The target is a metalloregulatory transcription factor of the ArsR/SmtB family from Glutamicibacter.

Target sequence: MSTLAPVSHAATLARIGHALSDATRVGILLALREKPAFPSDLADELNVSRQVMSNQLACLRGCGLVEAEPEGRRSRYRIGNEHLAAALDELAKVALHPSKDCCEGPACTC

Starting binder sequence: SSAQALQNGRNALEIDDGDLVEAAIKDKKQAIKNAKSEEDRKAYKRMLKLLKKKRKKLEEAEKQQ

Every structure, gain, loss and neutral effect described here is computed rather than measured.

The first mutant combines I15E and D16A. In the template, initially the starting binder, I15 in helix 1 rests against target S54, L57, A58 and Y77, while the backbone of loop residue D16 hydrogen-bonds to target S75. The pair is predicted to be very harmful, and no reliable complex emerges. Placing a charge on a largely nonpolar patch is a plausible cause, although the two substitutions are not separated.

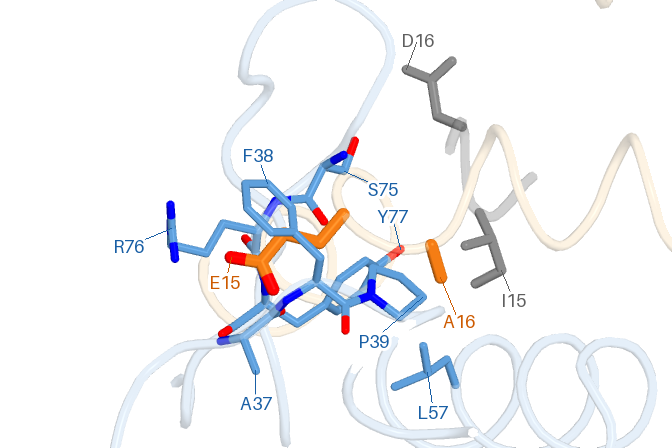
I15E and D16A overlaid on the template's pose near target L57, S75 and Y77, with old side chains in gray, new ones in orange and target residues in blue. Throughout, dashed lines are the polar contacts of just the one model drawn; a bond that most other predictions lack is treated as absent in the text.

D17I is paired with Q65L. Binder loop residue D17 lies against target P39 and R74 and hydrogen-bonds to the S75 backbone; the C-terminal Q65 touches target E71 and hydrogen-bonds to the G72 backbone. The prediction is strongly harmful, with no dependable binding mode. Neither new side chain can form hydrogen bonds, so either could leave a target backbone group unsatisfied.

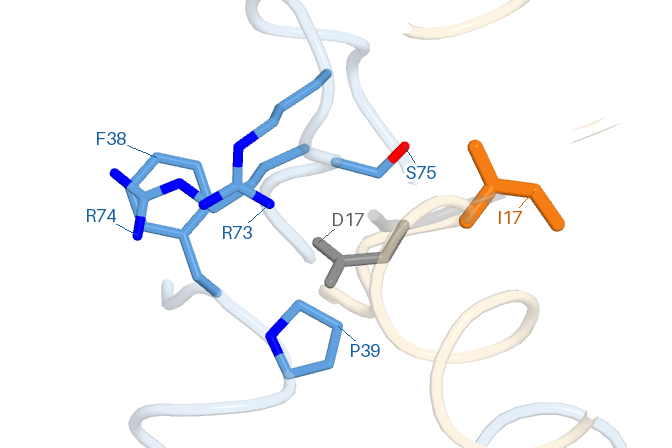
D17I overlaid on the template's pose near target P39, R74 and S75.

D19G and A24E both alter binder helix 2. D19 hydrogen-bonds to target S40 and forms a salt bridge with R73, whereas A24 has no lasting contact. This mutant is predicted to be very harmful. G19 only grazes target R50, E24 only grazes Q51, and binder E62 loses its hydrogen bond to the target R73 backbone. Removing the aspartate's polar contacts is the likelier cause, and glycine may also loosen the helix.

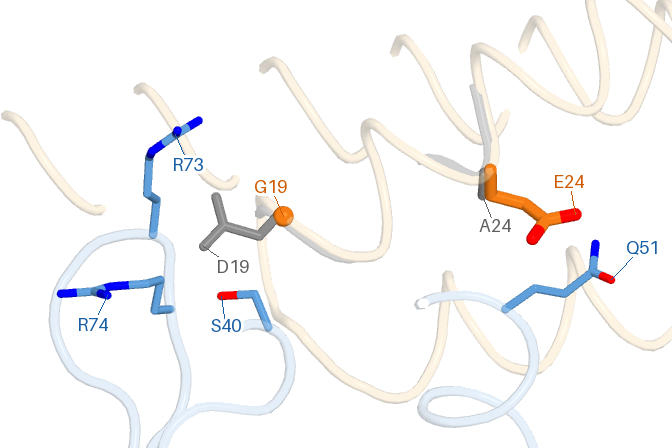
D19G and A24E with target S40, Q51, R73 and R74.

L20Y replaces a helix 2 leucine that sits among target P39, R50, M53 and S54. A severely harmful effect is predicted, and the binder cannot be placed with confidence. The pocket probably has too little room for a rigid ring with a polar tip.

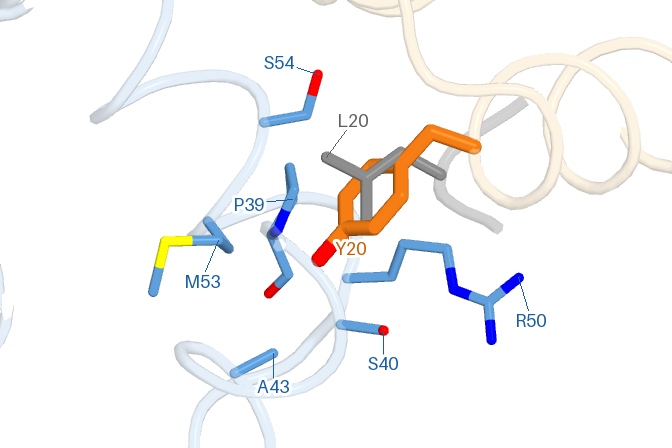
L20Y with target P39, R50, M53 and S54.

The next mutant carries A12S and D17E. A12 in binder helix 1 only brushes target S54, while D17 holds the loop against target P39, R74 and the S75 backbone. Together the substitutions are predicted to be very harmful, again leaving no credible complex. Glutamate keeps the charge but reaches farther, which suggests that position 17 needs a precise length, though S12 may contribute.

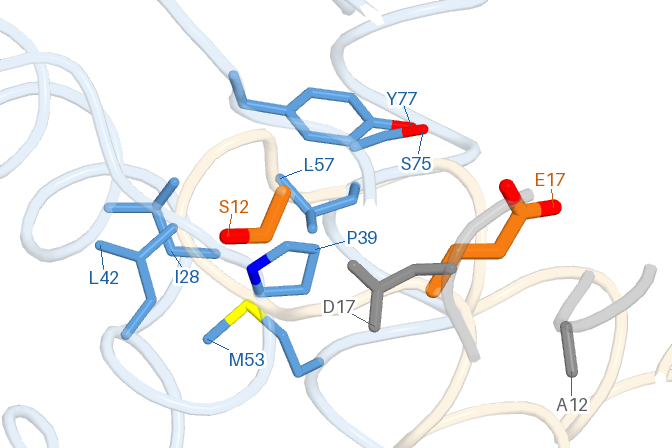
D17E and A12S overlaid on the template's pose near target P39, M53, L57 and S75.

N8L changes a helix 1 asparagine that hydrogen-bonds to target N55. It is predicted to be highly harmful. L8 still touches N55 but cannot make the bond, and binder N11, one turn along, loses its packing against target S54, N55 and A58. The polar contact appears to help seat this helix.

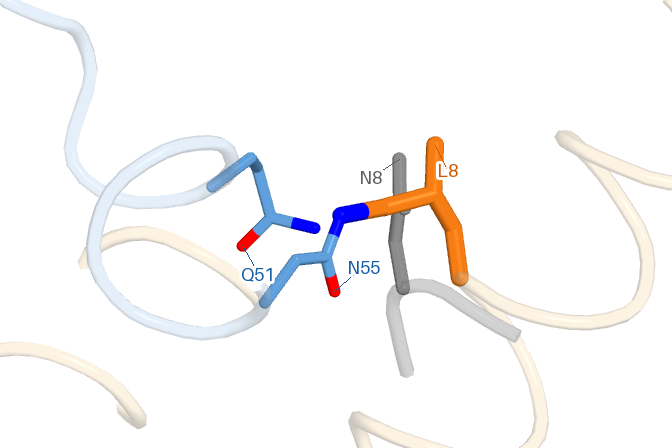
N8L with target Q51 and N55.

I15V shortens the binder side chain that lies on target S54, L57, A58 and Y77. The substitution is predicted to be helpful, and this mutant becomes the template. V15 no longer packs against Y77, but keeps its backbone hydrogen bond to that residue and the rest of its packing. Binder N8 gains a hydrogen bond to target Q51, and binder D16 a salt bridge with target R61. A smaller nonpolar residue may let helix 1 settle more favorably.

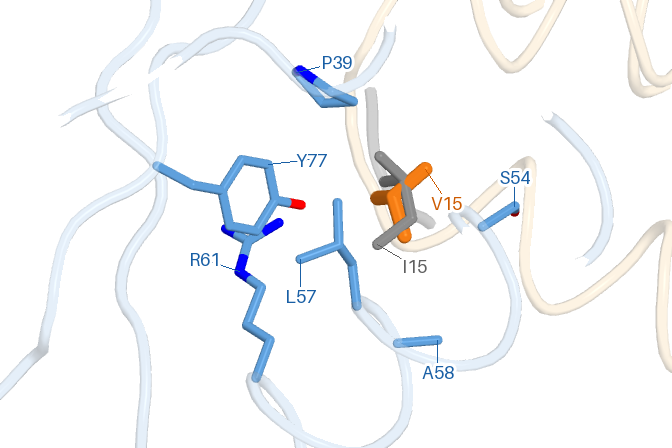
I15V with target S54, L57, A58, R61 and Y77.

E59V and E62L remove acidic groups from binder helix 3. E59 is only marginally in contact with target R73, but E62 lies against G72 and R73, pairing with the arginine's charge and hydrogen-bonding to its backbone. The mutant is predicted to be harmful. V59 makes no persistent contact and L62 touches only G72, so the loss of polar bonds to this target loop is the probable cost.

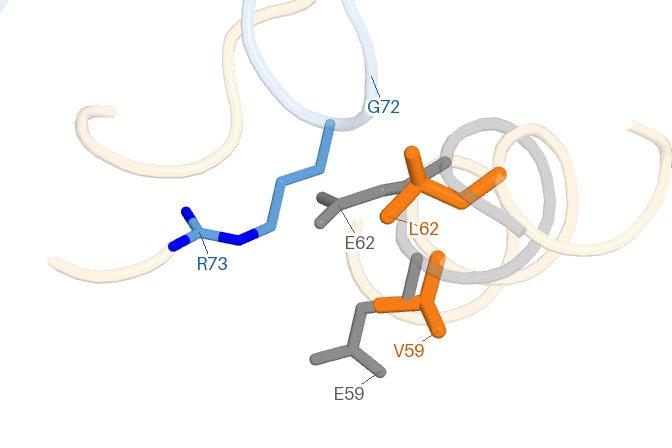
E62L and E59V with target G72 and R73.

G18D adds a side chain at the start of binder helix 2, where glycine shares a backbone-to-backbone hydrogen bond with target R73. The predicted effect is very harmful. D18 keeps that bond and adds a salt bridge to R73, but binder V15 loses its contact with target A58 and its bond to Y77, and binder D16 loses its salt bridge with target R61. Another acid beside D16, D17 and D19 may distort the loop, costing more than the new ion pair provides.

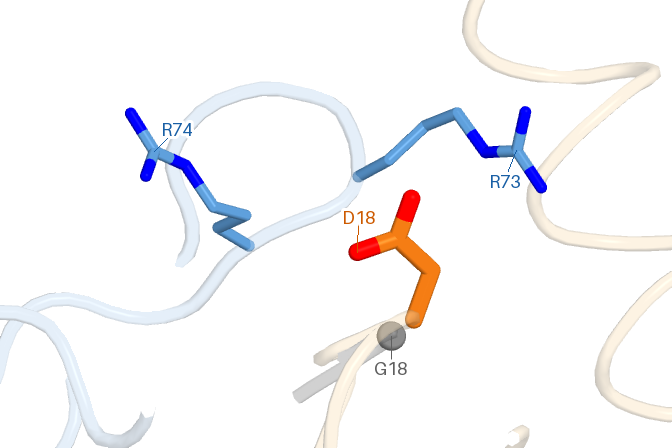
G18D with target R73 and R74.

S2A in binder helix 1 and E39R in helix 3 change residues with no regular target contact. They are predicted to be harmless, and the template is retained. Neither new residue engages the target, which probably explains why even a charge reversal makes little difference.

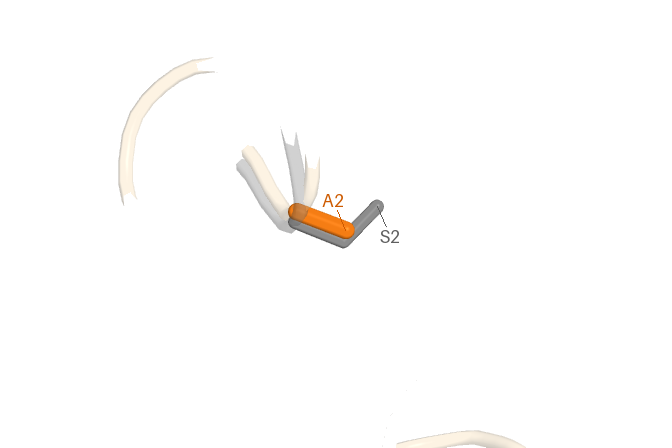
S2A, with no target residue near enough to be drawn.

D16H is combined with L58Y. Binder D16 forms a salt bridge with target R61 and a backbone hydrogen bond to S75, and L58 in helix 3 leans on target R73. This combination is predicted to be strongly harmful. H16 hydrogen-bonds to R61 and keeps the S75 bond, and Y58 still meets R73, but binder E62 loses its bond to the R73 backbone and binder Q65 leaves target E71. The larger tyrosine may displace helix 3, although a cost from histidine cannot be excluded.

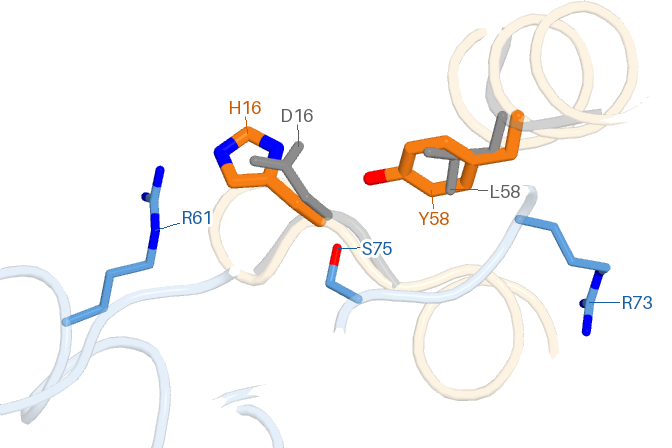
D16H and L58Y with target R61, R73 and S75.

G18F and L20M alter the binder glycine bonded to the target R73 backbone and the leucine lying against target P39, R50 and S54. The prediction is that the pair is harmless, with no clear gain, so it is not carried forward. F18 keeps the backbone bond and rests on R73, while M20 adds target S40 and M53 to the leucine's contacts. Binder D19 switches its salt bridge from target R73 to R50, and binder N8 and D16 lose their bonds to target Q51 and R61, respectively. Flexible methionine seems to fit where tyrosine does not, with added packing perhaps offsetting the lost polar contacts.

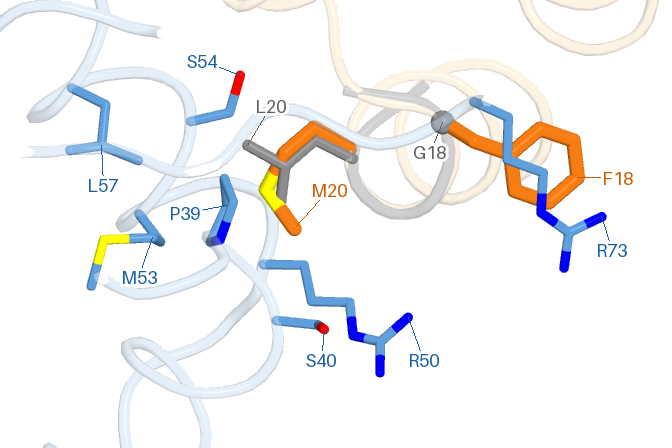
L20M and G18F with target P39, S40, R50, M53, S54 and R73.

N8R and A61K introduce positive charges into the binder. N8 hydrogen-bonds to target Q51 and N55, and A61 in helix 3 just reaches target G72. The result is predicted to be harmful. R8 touches Q51 but makes neither bond, K61 stays peripheral, and the salt bridge from binder D16 to target R61 disappears. As with leucine at position 8, losing the N55 bond is a likely factor, though the lysine is not tested alone.

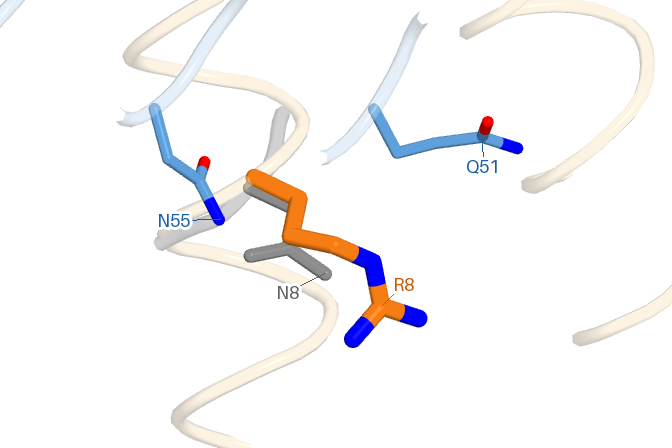
N8R with target Q51 and N55.

N8T exchanges the same binder asparagine, bonded to target Q51 and N55, for a small hydroxyl-bearing residue. This substitution is predicted to be harmless, and the template stays as it is. T8 lies against both target residues but hydrogen-bonds only to N55. Set beside leucine and arginine, this points to N55 as the more important partner.

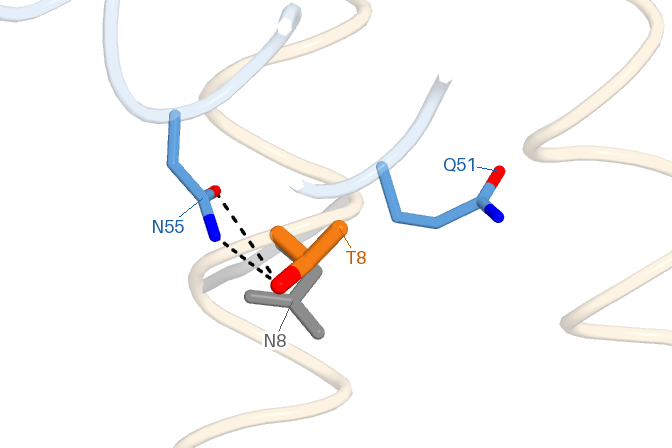
N8T with target Q51 and N55.

L20N and L58E make two binder leucines polar, one against target P39, R50 and S54 and the other against R73. A very harmful outcome is predicted, with no trustworthy placement of the binder. Asparagine probably cannot replace the nonpolar packing at position 20, and E58 could also disturb the binder's own fold.

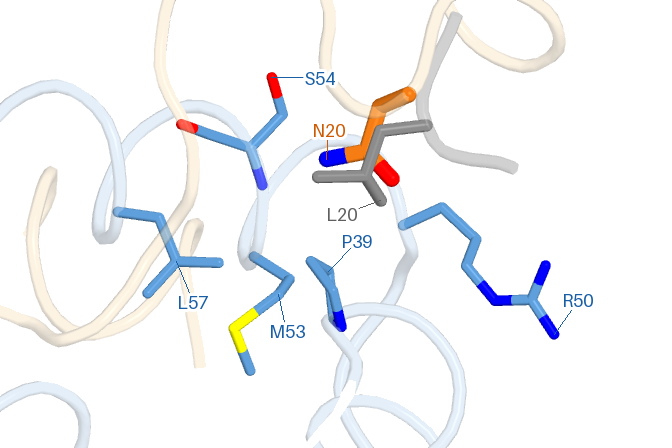
L20N overlaid on the template's pose near target P39, R50, M53 and S54.

D16N removes the charge from the binder loop residue that pairs with target R61 and bonds through its backbone to S75. It is predicted to be harmless but offers no advantage, and is not adopted. N16 gives up the salt bridge, keeps the backbone bond and adds a side-chain hydrogen bond to S75. The charge therefore seems dispensable when a residue of similar shape supplies another polar contact.

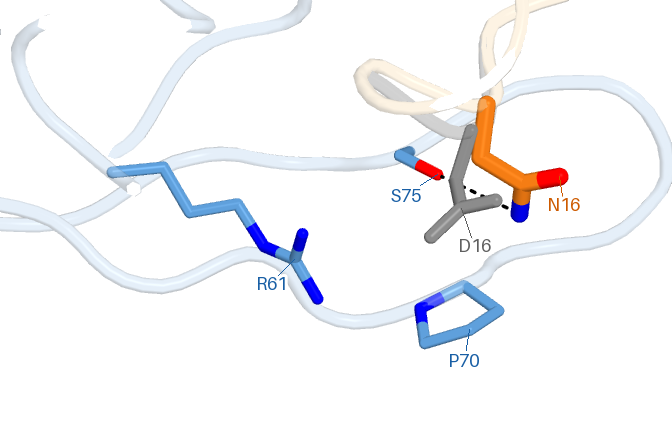
D16N with target R61, P70 and S75.

D17W is paired with L20Q. Binder D17 contacts target P39, R74 and the S75 backbone, and binder L20 contacts target P39, R50 and S54. The pair is predicted to be severely harmful and yields no convincing complex. A bulky ring in place of the short acid, or an amide in the leucine's pocket, could each account for this.

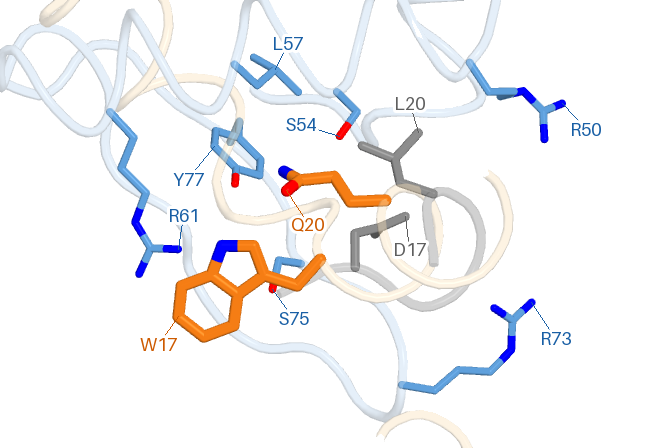
D17W and L20Q overlaid on the template's pose near target R50, S54, R73 and S75.

D16S and G18V flank binder D17. D16 interacts with target R61 and S75, and G18 with the target R73 backbone. This mutant is predicted to be harmful. Both backbone hydrogen bonds survive and V18 touches R73, but S16 forms no salt bridge, and binder D19 loses its own with R73. Since D16N tolerates loss of the charge and phenylalanine can be accommodated at position 18, the cause may be serine's failure to supply a replacement bond or strain from valine's branching near the backbone.

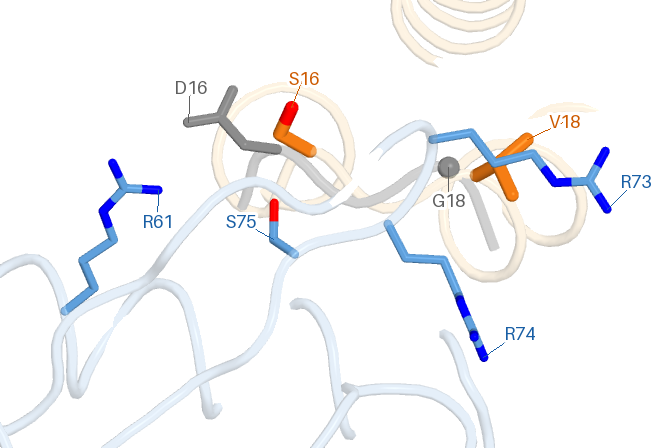
D16S and G18V with target R61, R73, R74 and S75.

E14M is combined with E22D. E14 in binder helix 1 hydrogen-bonds to target R61 through its backbone, and E22 in helix 2 has no stable target contact. The pair is predicted to be helpful and becomes the template. M14 keeps the backbone bond, D22 forms a salt bridge with target R73, and binder G18 gains a further hydrogen bond to that arginine. Binder E62 loses its salt bridge with R73 but still bonds to its backbone. The shorter acid may hold R73 closer to helix 2, although the contacts do not reveal what methionine contributes and neither substitution is isolated.

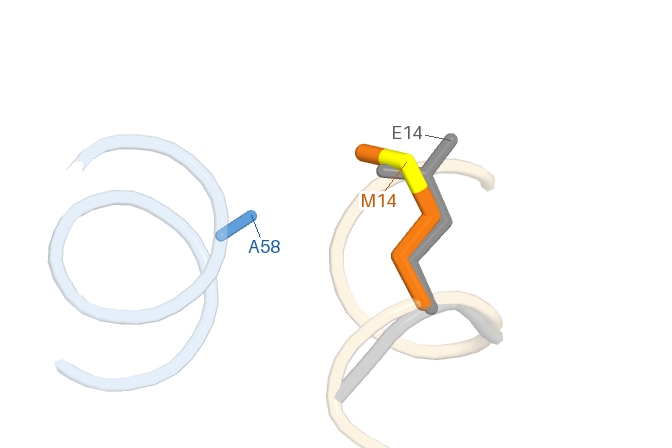
E14M with target A58.

The best design overall carries E14M, I15V and E22D. It is predicted to be a large improvement on the starting binder, with a confidently modelled interface.

Final binder sequence: SSAQALQNGRNALMVDDGDLVDAAIKDKKQAIKNAKSEEDRKAYKRMLKLLKKKRKKLEEAEKQQ

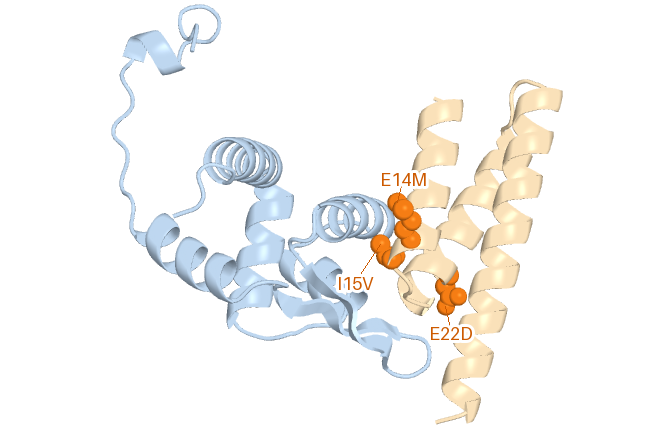
The whole final complex, with the target in pale blue, the binder in pale orange and the side chains that differ from the start as orange spheres.

Against this target, the predictions favor two nonpolar anchors on the binder. Position 15, on target S54, L57 and A58, does best with a compact valine. Position 20, among target P39, R50, M53 and S54, suits leucine and appears to accept methionine. Beside these anchors, position 8 needs a small polar side chain, asparagine or threonine, that can hydrogen-bond to target N55.

The binder's loop and the start of helix 2 bond to target R73 and S75, partly through the backbone. The predictions favor aspartate or asparagine at 16, aspartate at 17 and 19, and glycine at 18, where phenylalanine is tolerated alongside M20. Target R73 is best surrounded by binder D22, L58 and E62, with E62 bonding to its backbone. Several of these preferences, including those for D17, D19 and the residues around R73, rest on paired substitutions and are less certain.

The predictions argue against a charge at 15, tyrosine or polar amides at 20, leucine or arginine at 8, aspartate at 18 and replacement of D17. A new salt bridge is not expected to help if it comes at the expense of neighboring packing and backbone hydrogen bonds.